# A helical minibinder for a phage connector protein

The starting design is a 79-residue minibinder with three helices, and it rests mainly on its second and third. Its target is a phage gp6-like head-tail connector protein from Clostridia.

Target sequence: MAYATYDFYQESFGGNAISQADFDRFAKRASEYLDLVTHGRAAFYWDDEDLVKKACCAVAEAIKINEEGGGVVAESVGKITRNYAAGITNTPNEEERLSIAVCRYLLPTGLLYLGV

Starting design: SRARLEGLSSALVERILAIIKNAGNLSPKTVQDQIFAAMEETLALVPEGERAEVLRIFGEKLGEAAEAFKRYVRRIKAQ

Co-folded model of the target and the binder:
């Protein structure tokens, strides 16, 4: 289950980079990433529910860009992509793209502060 | 093992539901902070190499607790 639906993506986020046929798989991966970086807290954010949904859409687009060559210039170093068994492994540029997408919507929420 | 991580996740669900059930009229922020504290305590029991897996299990199992919290928030806002 993903934090955002295709209807929200198209109508509220205004996204057009992901087709309806592909949206659910990118949104699911985006939702897993949000759970990773928020320690699962995104599911309990209530103050402005659209922020988590927009973060999901933005990360989904960033993941699609990463798959389509944004970070794949290093196909000659495909070893990085073969580390999937330990989880999704991104290059520094790919991870930066995901981080920017997350921070755009979640920085004001406090969900990214993991505290001591 | 996966069975241990699922057990931790189920225990966390029960803790969160209990926090919500016992919240009375506490502000949504206060209840959320208690929920977040419970989640971090559970994660502290998980070796770093297993944290990605337990967070995926959270995504599978915490839906009921998240909906319970949203119902709580709606009740407080209606007052």
């Amino acid at each position: 289950m993903a934090y955002a639906t295709y209807d929200f993506y198209q109508e509220s986020f205004g996204g057009n980079a992901i087709s309806q046929a592909d949206f659910d798989r990118f949104a699911k991966r985006a939702s897993e990433y949000l759970d990773l970086v928020t320690h699962g807290r995104a599911a309990f954010y209530w103050d402005d529910e659209d922020l988590v949904k927009k973060a999901c859409c933005a990360v989904a687009e960033a993941i699609k860009i990463n798959e389509e060559g944004g970070g794949v210039v290093a196909e000659s170093v495909g070893k990085i992509t073969r580390n999937y068994a330990a989880g999704i492994t991104n290059t520094p540029n790919e991870e930066e793209r995901l981080s920017i997408a997350v921070c755009r919507y979640l920085l004001p929420t406090g969900l990214l502060y993991l505290g001591v | 093992s996966r069975a241990r991580l699922e057990g931790l996740s189920s225990a966390l669900v029960e803790r969160i539901l209990a926090i919500i059930k016992n919240a009375g009229n506490l502000s949504p922020k206060t209840v959320q902070d208690q929920i977040f504290a419970a989640m971090e305590e559970t994660l502290a029991l998980v070796p770093e190499g297993e944290r990605a897996e337990v967070l995926r299990i959270f995504g599978e199992k915490l839906g009921e607790a998240a909906e319970a919290f949203k119902r709580y928030v709606r009740r407080i806002k209606a007052q």

The binder surrounds target Phe44 with Ile16, Ile35, Met39, Leu62, Ala65, Ala66 and Phe69, while its Pro28, Gln32, Phe69, Val73 and Lys77 meet target Trp46. Binder Glu40 forms a hydrogen bond with target His39 and a salt bridge with target Arg41.

Structures and outcomes are computed, not measured, and each effect reflects how a prediction model rates the interface. Each mutant is made from the best design so far, the parent sequence, and compared with it. Residues belong to the binder unless marked as the target's.

## Around target Phe44

What do M39I, E50D and L62A do together? Met39 lies against target Gly40 and Phe44, Leu62 also meets that ring, and Glu50 has no lasting target contact.

The mutant is a better predicted binder and becomes the parent sequence. Ile39 and Ala62 only graze the target and Asp50 stays clear, but Phe58 now reaches target Gly40 and Phe44. Gln32 and Ala66 lose their contacts with target Phe44. Shorter side chains may make room for Phe58, though no single change can be credited.

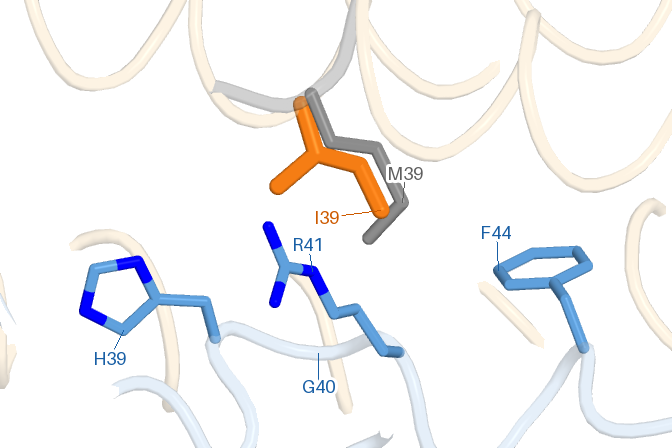
M39I beside target His39, Gly40, Arg41 and Phe44, with the old side chain gray, the new one orange and target residues blue. In every panel, a dashed line is a polar contact in that particular model; some don't hold up in repeat predictions, and the text doesn't count them.

How does the design take I16L, Q32F and R56N? Ile16 touches target Phe44, Gln32 lies on target Trp46, and Arg56 meets target Glu32.

Predicted affinity falls sharply, and the model cannot place the binder reliably. A rigid ring at position 32 may crowd the target loop, but the other changes could also be responsible.

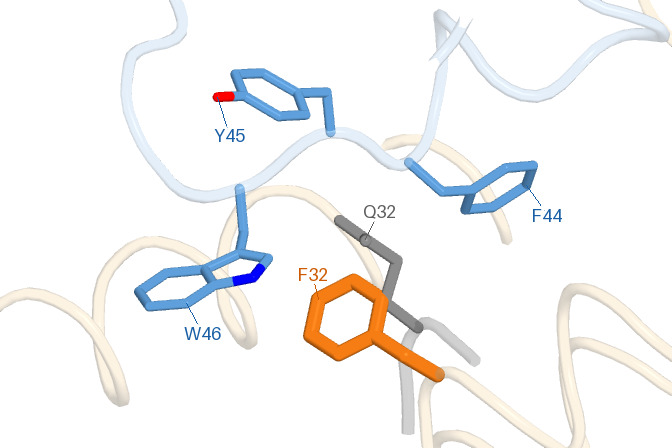
Q32F near target Phe44, Tyr45 and Trp46, with the mutant laid onto the parent's pose.

What follows from F36L, L43K and F69Y? Phe36 rests on target Arg41 and Leu111, Leu43 on target His39, and Phe69 on target Phe44 and Trp46.

By the model, this mutant is far less likely to bind. Tyr69 keeps both aromatic partners, but Leu36 misses target Leu111 and Lys43 hardly reaches target His39, which also loses its hydrogen bond with Glu40. Thinner hydrophobic cover along helix 2 is a plausible cause.

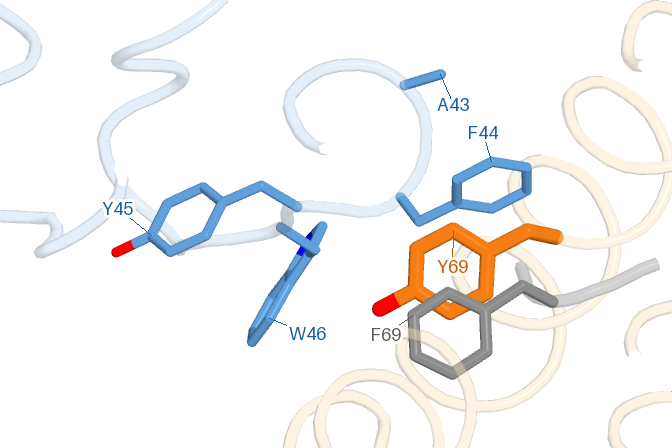
F69Y with target Ala43, Phe44, Tyr45 and Trp46.

What if I16W, F36E and A62M come together? Ile16 contacts target Phe44, Ala62 brushes it, and Phe36 covers target Arg41 and Leu111.

The result is a much poorer predicted binder with no dependable pose. Larger residues may overfill the space around target Phe44, and glutamate, although it could pair with arginine, lacks phenylalanine's broad nonpolar face.

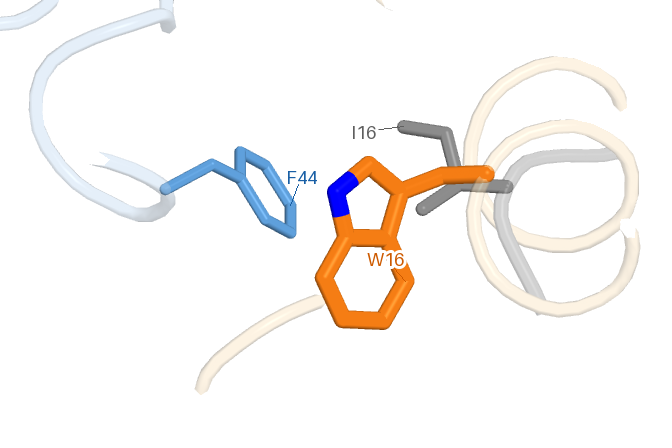
I16W beside target Phe44, with the mutant laid onto the parent's pose.

## The target loop at Trp46

What does K77R do alone? Lys77, near the end of helix 3, leans on target Trp46.

Predicted affinity rises, and the change is carried forward. Arg77 forms a hydrogen bond with the backbone of target Trp46 and a salt bridge with target Asp47. Its guanidinium group can serve several acceptors at once, which probably suits this acidic loop. Lys29, Phe36 and Phe69 also gain contacts with target Trp46, Phe44 and Tyr45, respectively.

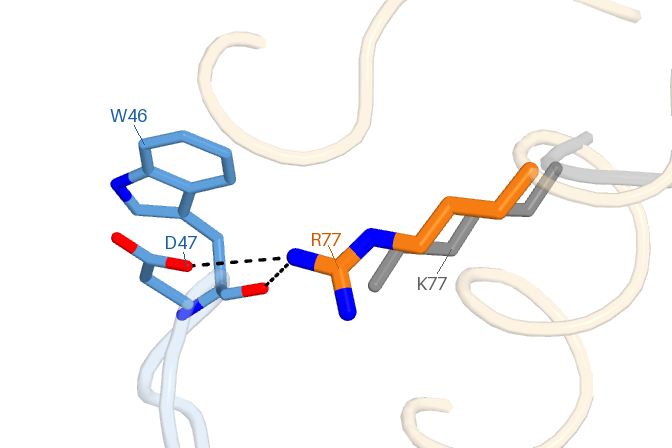
K77R with target Trp46 and Asp47.

How do P28Y, Q32Y and I35Y fare? Pro28 and Gln32 flank target Trp46, with Gln32 now bonded to its backbone, and Ile35 touches target Phe44.

Binding becomes far less likely in the model, which finds no trustworthy arrangement. These bulky rings probably do not all fit where the target's own aromatic residues already sit.

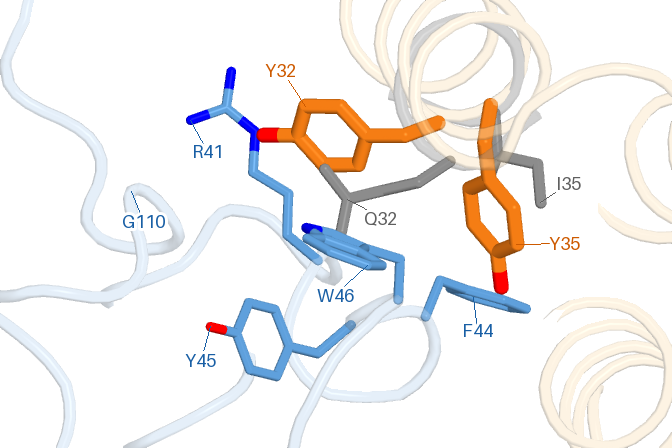
Q32Y and I35Y laid onto the parent's pose, near target Arg41, Phe44, Tyr45 and Trp46.

## Target His39 and the periphery

What is the effect of E40V, A52M and L55N? Glu40 bonds with target His39 and Arg41, Ala52 grazes target Leu36, and Leu55 lies against target Leu36 and His39.

Predicted affinity drops steeply. Asn55 gains a hydrogen bond to target His39, but Met52 still only grazes target Leu36, and Val40 just brushes target Leu114 and Val116. Losing the glutamate's polar links and part of the leucine's packing likely outweighs the new bond.

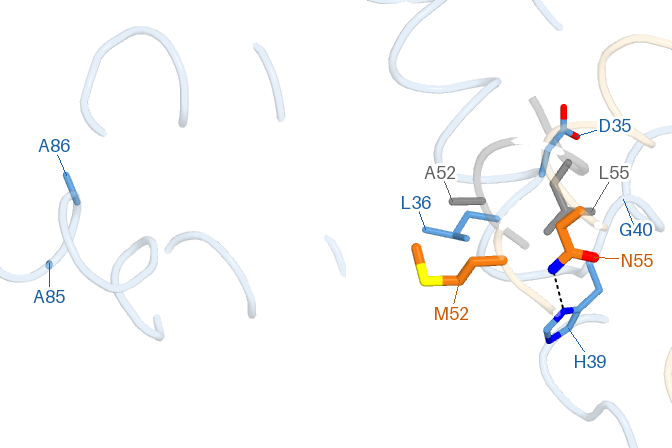
L55N and A52M near target Asp35, Leu36, His39 and Gly40.

Does S10N matter? Ser10 sits in helix 1 without a regular target partner.

The mutant is a far poorer predicted binder. Asn10 has no partner either, yet Phe36 loses target Phe44, Phe69 loses target Tyr45, and Lys70 loses its salt bridge to target Glu49. Asparagine is a weak helix former and may disturb the bundle, but no direct contact explains the drop.

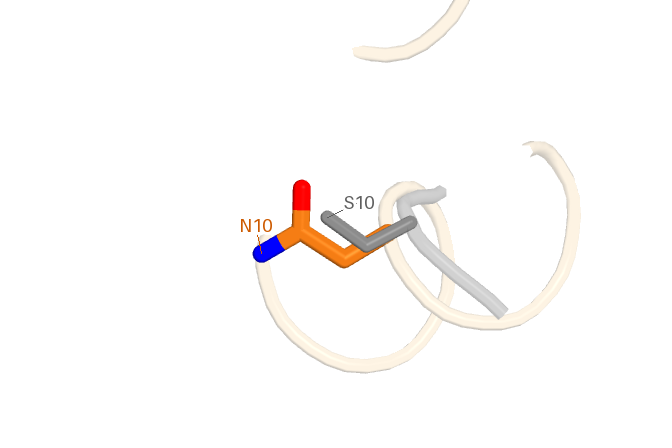
S10N, with no target residue close enough to draw.

What about K70R with I76M? Lys70 pairs with target Glu49, while Ile76 stays off the target.

The model makes this mutant much less likely to bind. Arg70 only skims target Ala43 and Glu49, and Gln32 moves its hydrogen bond from the backbone of target Trp46 to that of target Phe44. The salt bridge may depend on lysine's shape as well as its charge, although Met76 could contribute to the loss.

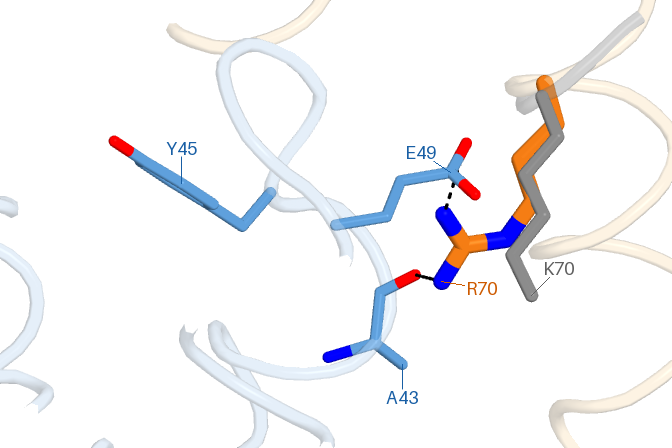
K70R with target Ala43, Tyr45 and Glu49.

Where does S9A lead? Ser9, in helix 1, makes no consistent target contact.

Predicted affinity falls. Ala9 remains off the interface, and while Arg77 gains a bond to the backbone of target Asp47, the Lys70 salt bridge becomes a simple touch. The effect is presumably indirect.

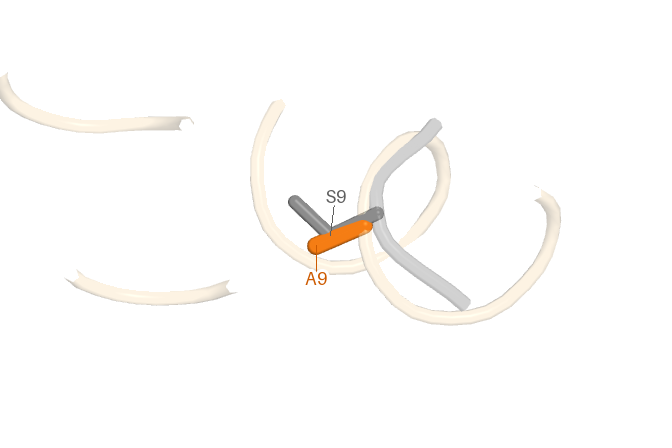
S9A, with no target residue in drawing range.

## Helix 2 and its neighbouring loop

What happens with Q32T, F36K and I39S? Gln32 holds target Trp46, Phe36 spans target Arg41, Phe44 and Leu111, and Ile39 lightly touches the target loop around Gly40.

This is a much poorer predicted binder, and its pose shifts. Thr32 keeps the backbone bond, but Lys36 only grazes target Thr109, Ser39 loses touch, and Glu40 parts from target His39 and Arg41. The middle of helix 2 seems to need nonpolar side chains to stay seated.

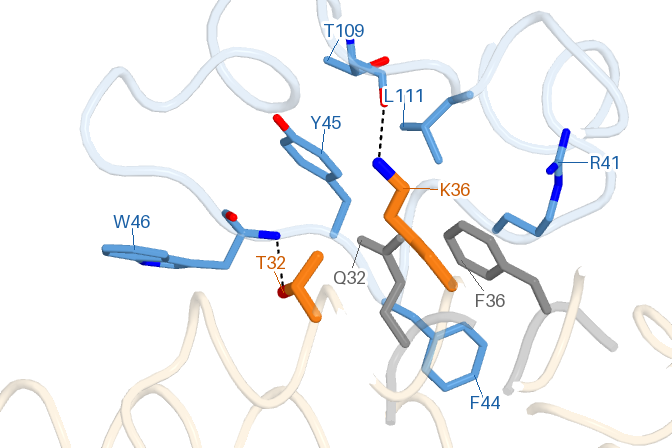
Q32T and F36K with target Arg41, Phe44, Tyr45, Trp46, Thr109 and Leu111.

How does L26E affect things? Leu26 lies in a binder loop with no stable target contact.

The mutant is less likely to bind, by the model. Glu26 also stays clear, while Gln32 switches its backbone bond to target Phe44 and Phe36 loses that residue. A charge here might alter how the loop positions helix 2.

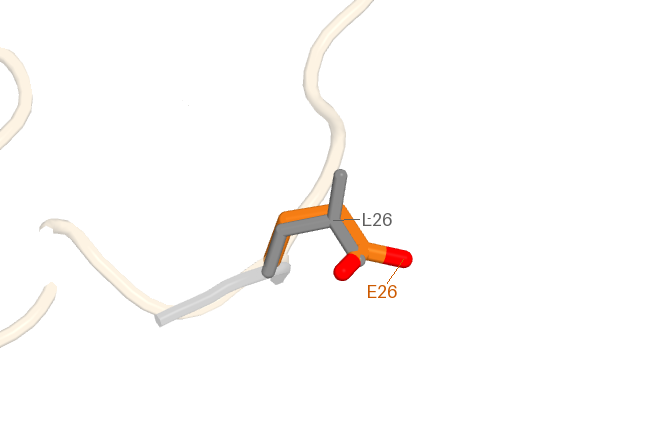
L26E, with no target residue near enough to show.

And D33E with A78N? Neither Asp33 in helix 2 nor Ala78 in helix 3 steadily touches the target.

Computed affinity falls. The new residues make no lasting contact either, but Lys29 leaves target Trp46, Gln32 loses its bond there, and Glu60 approaches the like charge of target Glu32. These indirect shifts may explain the decline.

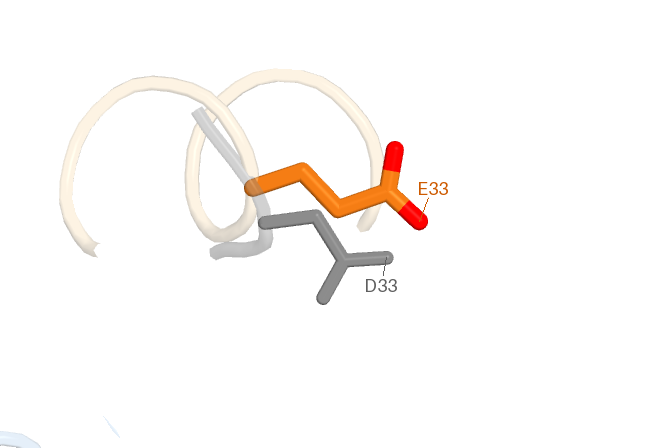
D33E, with no target residue nearby to draw.

What comes of I39Y and A52V? Ile39 brushes target His39, Gly40, Arg41 and Phe44, and Ala52 just reaches target Leu36.

Predicted affinity falls a long way. Tyr39 lies on target Arg41 and Val52 grazes target His39, which loses its Glu40 hydrogen bond and its Leu43 contact. Tyrosine may be too large to let helix 2 sit closely.

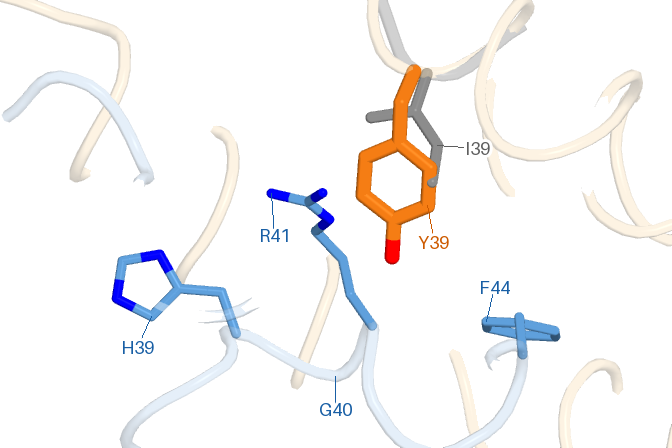
I39Y near target His39, Gly40, Arg41 and Phe44, with the parent laid onto the mutant's pose.

## Helix 3 beside target Leu36 and Glu32

What do A52E and V54Y do? Ala52 has only a faint contact with target Leu36, and Val54 has no steady partner on the target.

The mutant is more likely to bind, by the model, and becomes the parent sequence. Glu52 rests against target Leu36, Tyr54 stays off the target, and Ile39 settles onto target His39, Arg41 and Phe44, though Phe69 loses target Tyr45. Glutamate's longer reach, an adjustment of the bundle around tyrosine, or both may be responsible.

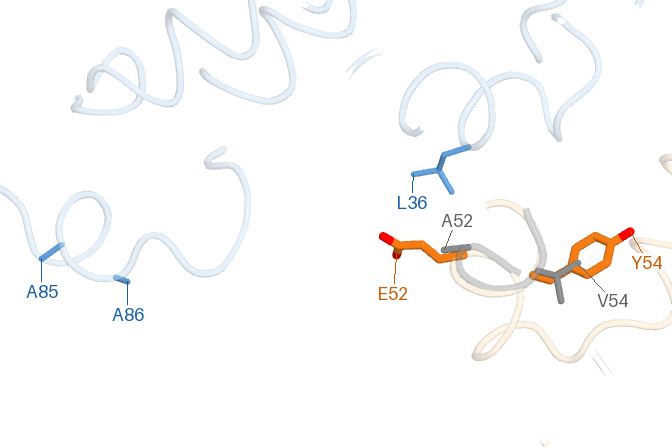
A52E and V54Y with target Leu36, Ala85 and Ala86.

How does R56Y compare? Arg56 lies against target Glu32.

Predicted affinity is essentially unchanged, so the parent sequence stays. Tyr56 keeps the same contact, suggesting that a positive charge is not essential here. Glu60 gains a salt bridge with target Lys28 but also nears target Glu32, and these effects may cancel.

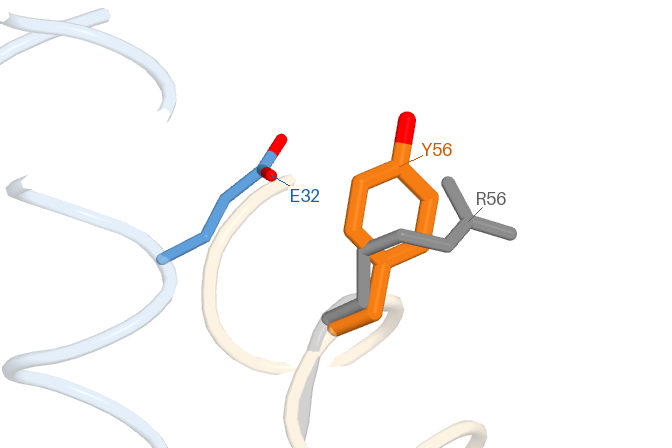
R56Y beside target Glu32.

## The whole interface

The best design carries M39I, E50D, A52E, V54Y, L62A and K77R. It is a far better predicted binder than the start, with a confidently modelled interface.

Final sequence: SRARLEGLSSALVERILAIIKNAGNLSPKTVQDQIFAAIEETLALVPEGDREEYLRIFGEKAGEAAEAFKRYVRRIRAQ

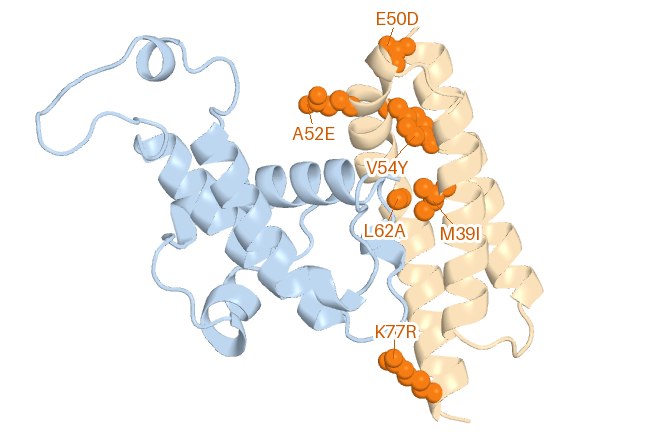
The final complex, with the target pale blue, the binder pale orange and side chains that differ from the start as orange spheres.

The predictions favor a nonpolar pocket for target Phe44, built from isoleucines at 16, 35 and 39, phenylalanines at 36, 58 and 69, and small alanines at 65 and 66. Beside it, Leu43, Leu55 and the side chain of Glu52 cover target His39 and Leu36.

Around that core they favor well-placed polar groups: Glu40 for target His39, Arg41 and Tyr113, Gln32 for the backbone of target Trp46, Lys70 for target Glu49, and Arg77 for target Trp46 and Asp47. Only the gain from Arg77 is isolated by a single change.

Mutants with several changes suggest avoiding large rings at 16, 28, 32, 35 and 39, and any replacement that removes the ring of Phe36 or the charge of Glu40. The predictions also favor leaving Ser9, Ser10 and Leu26 alone, since even residues without a steady target contact can affect modelled binding.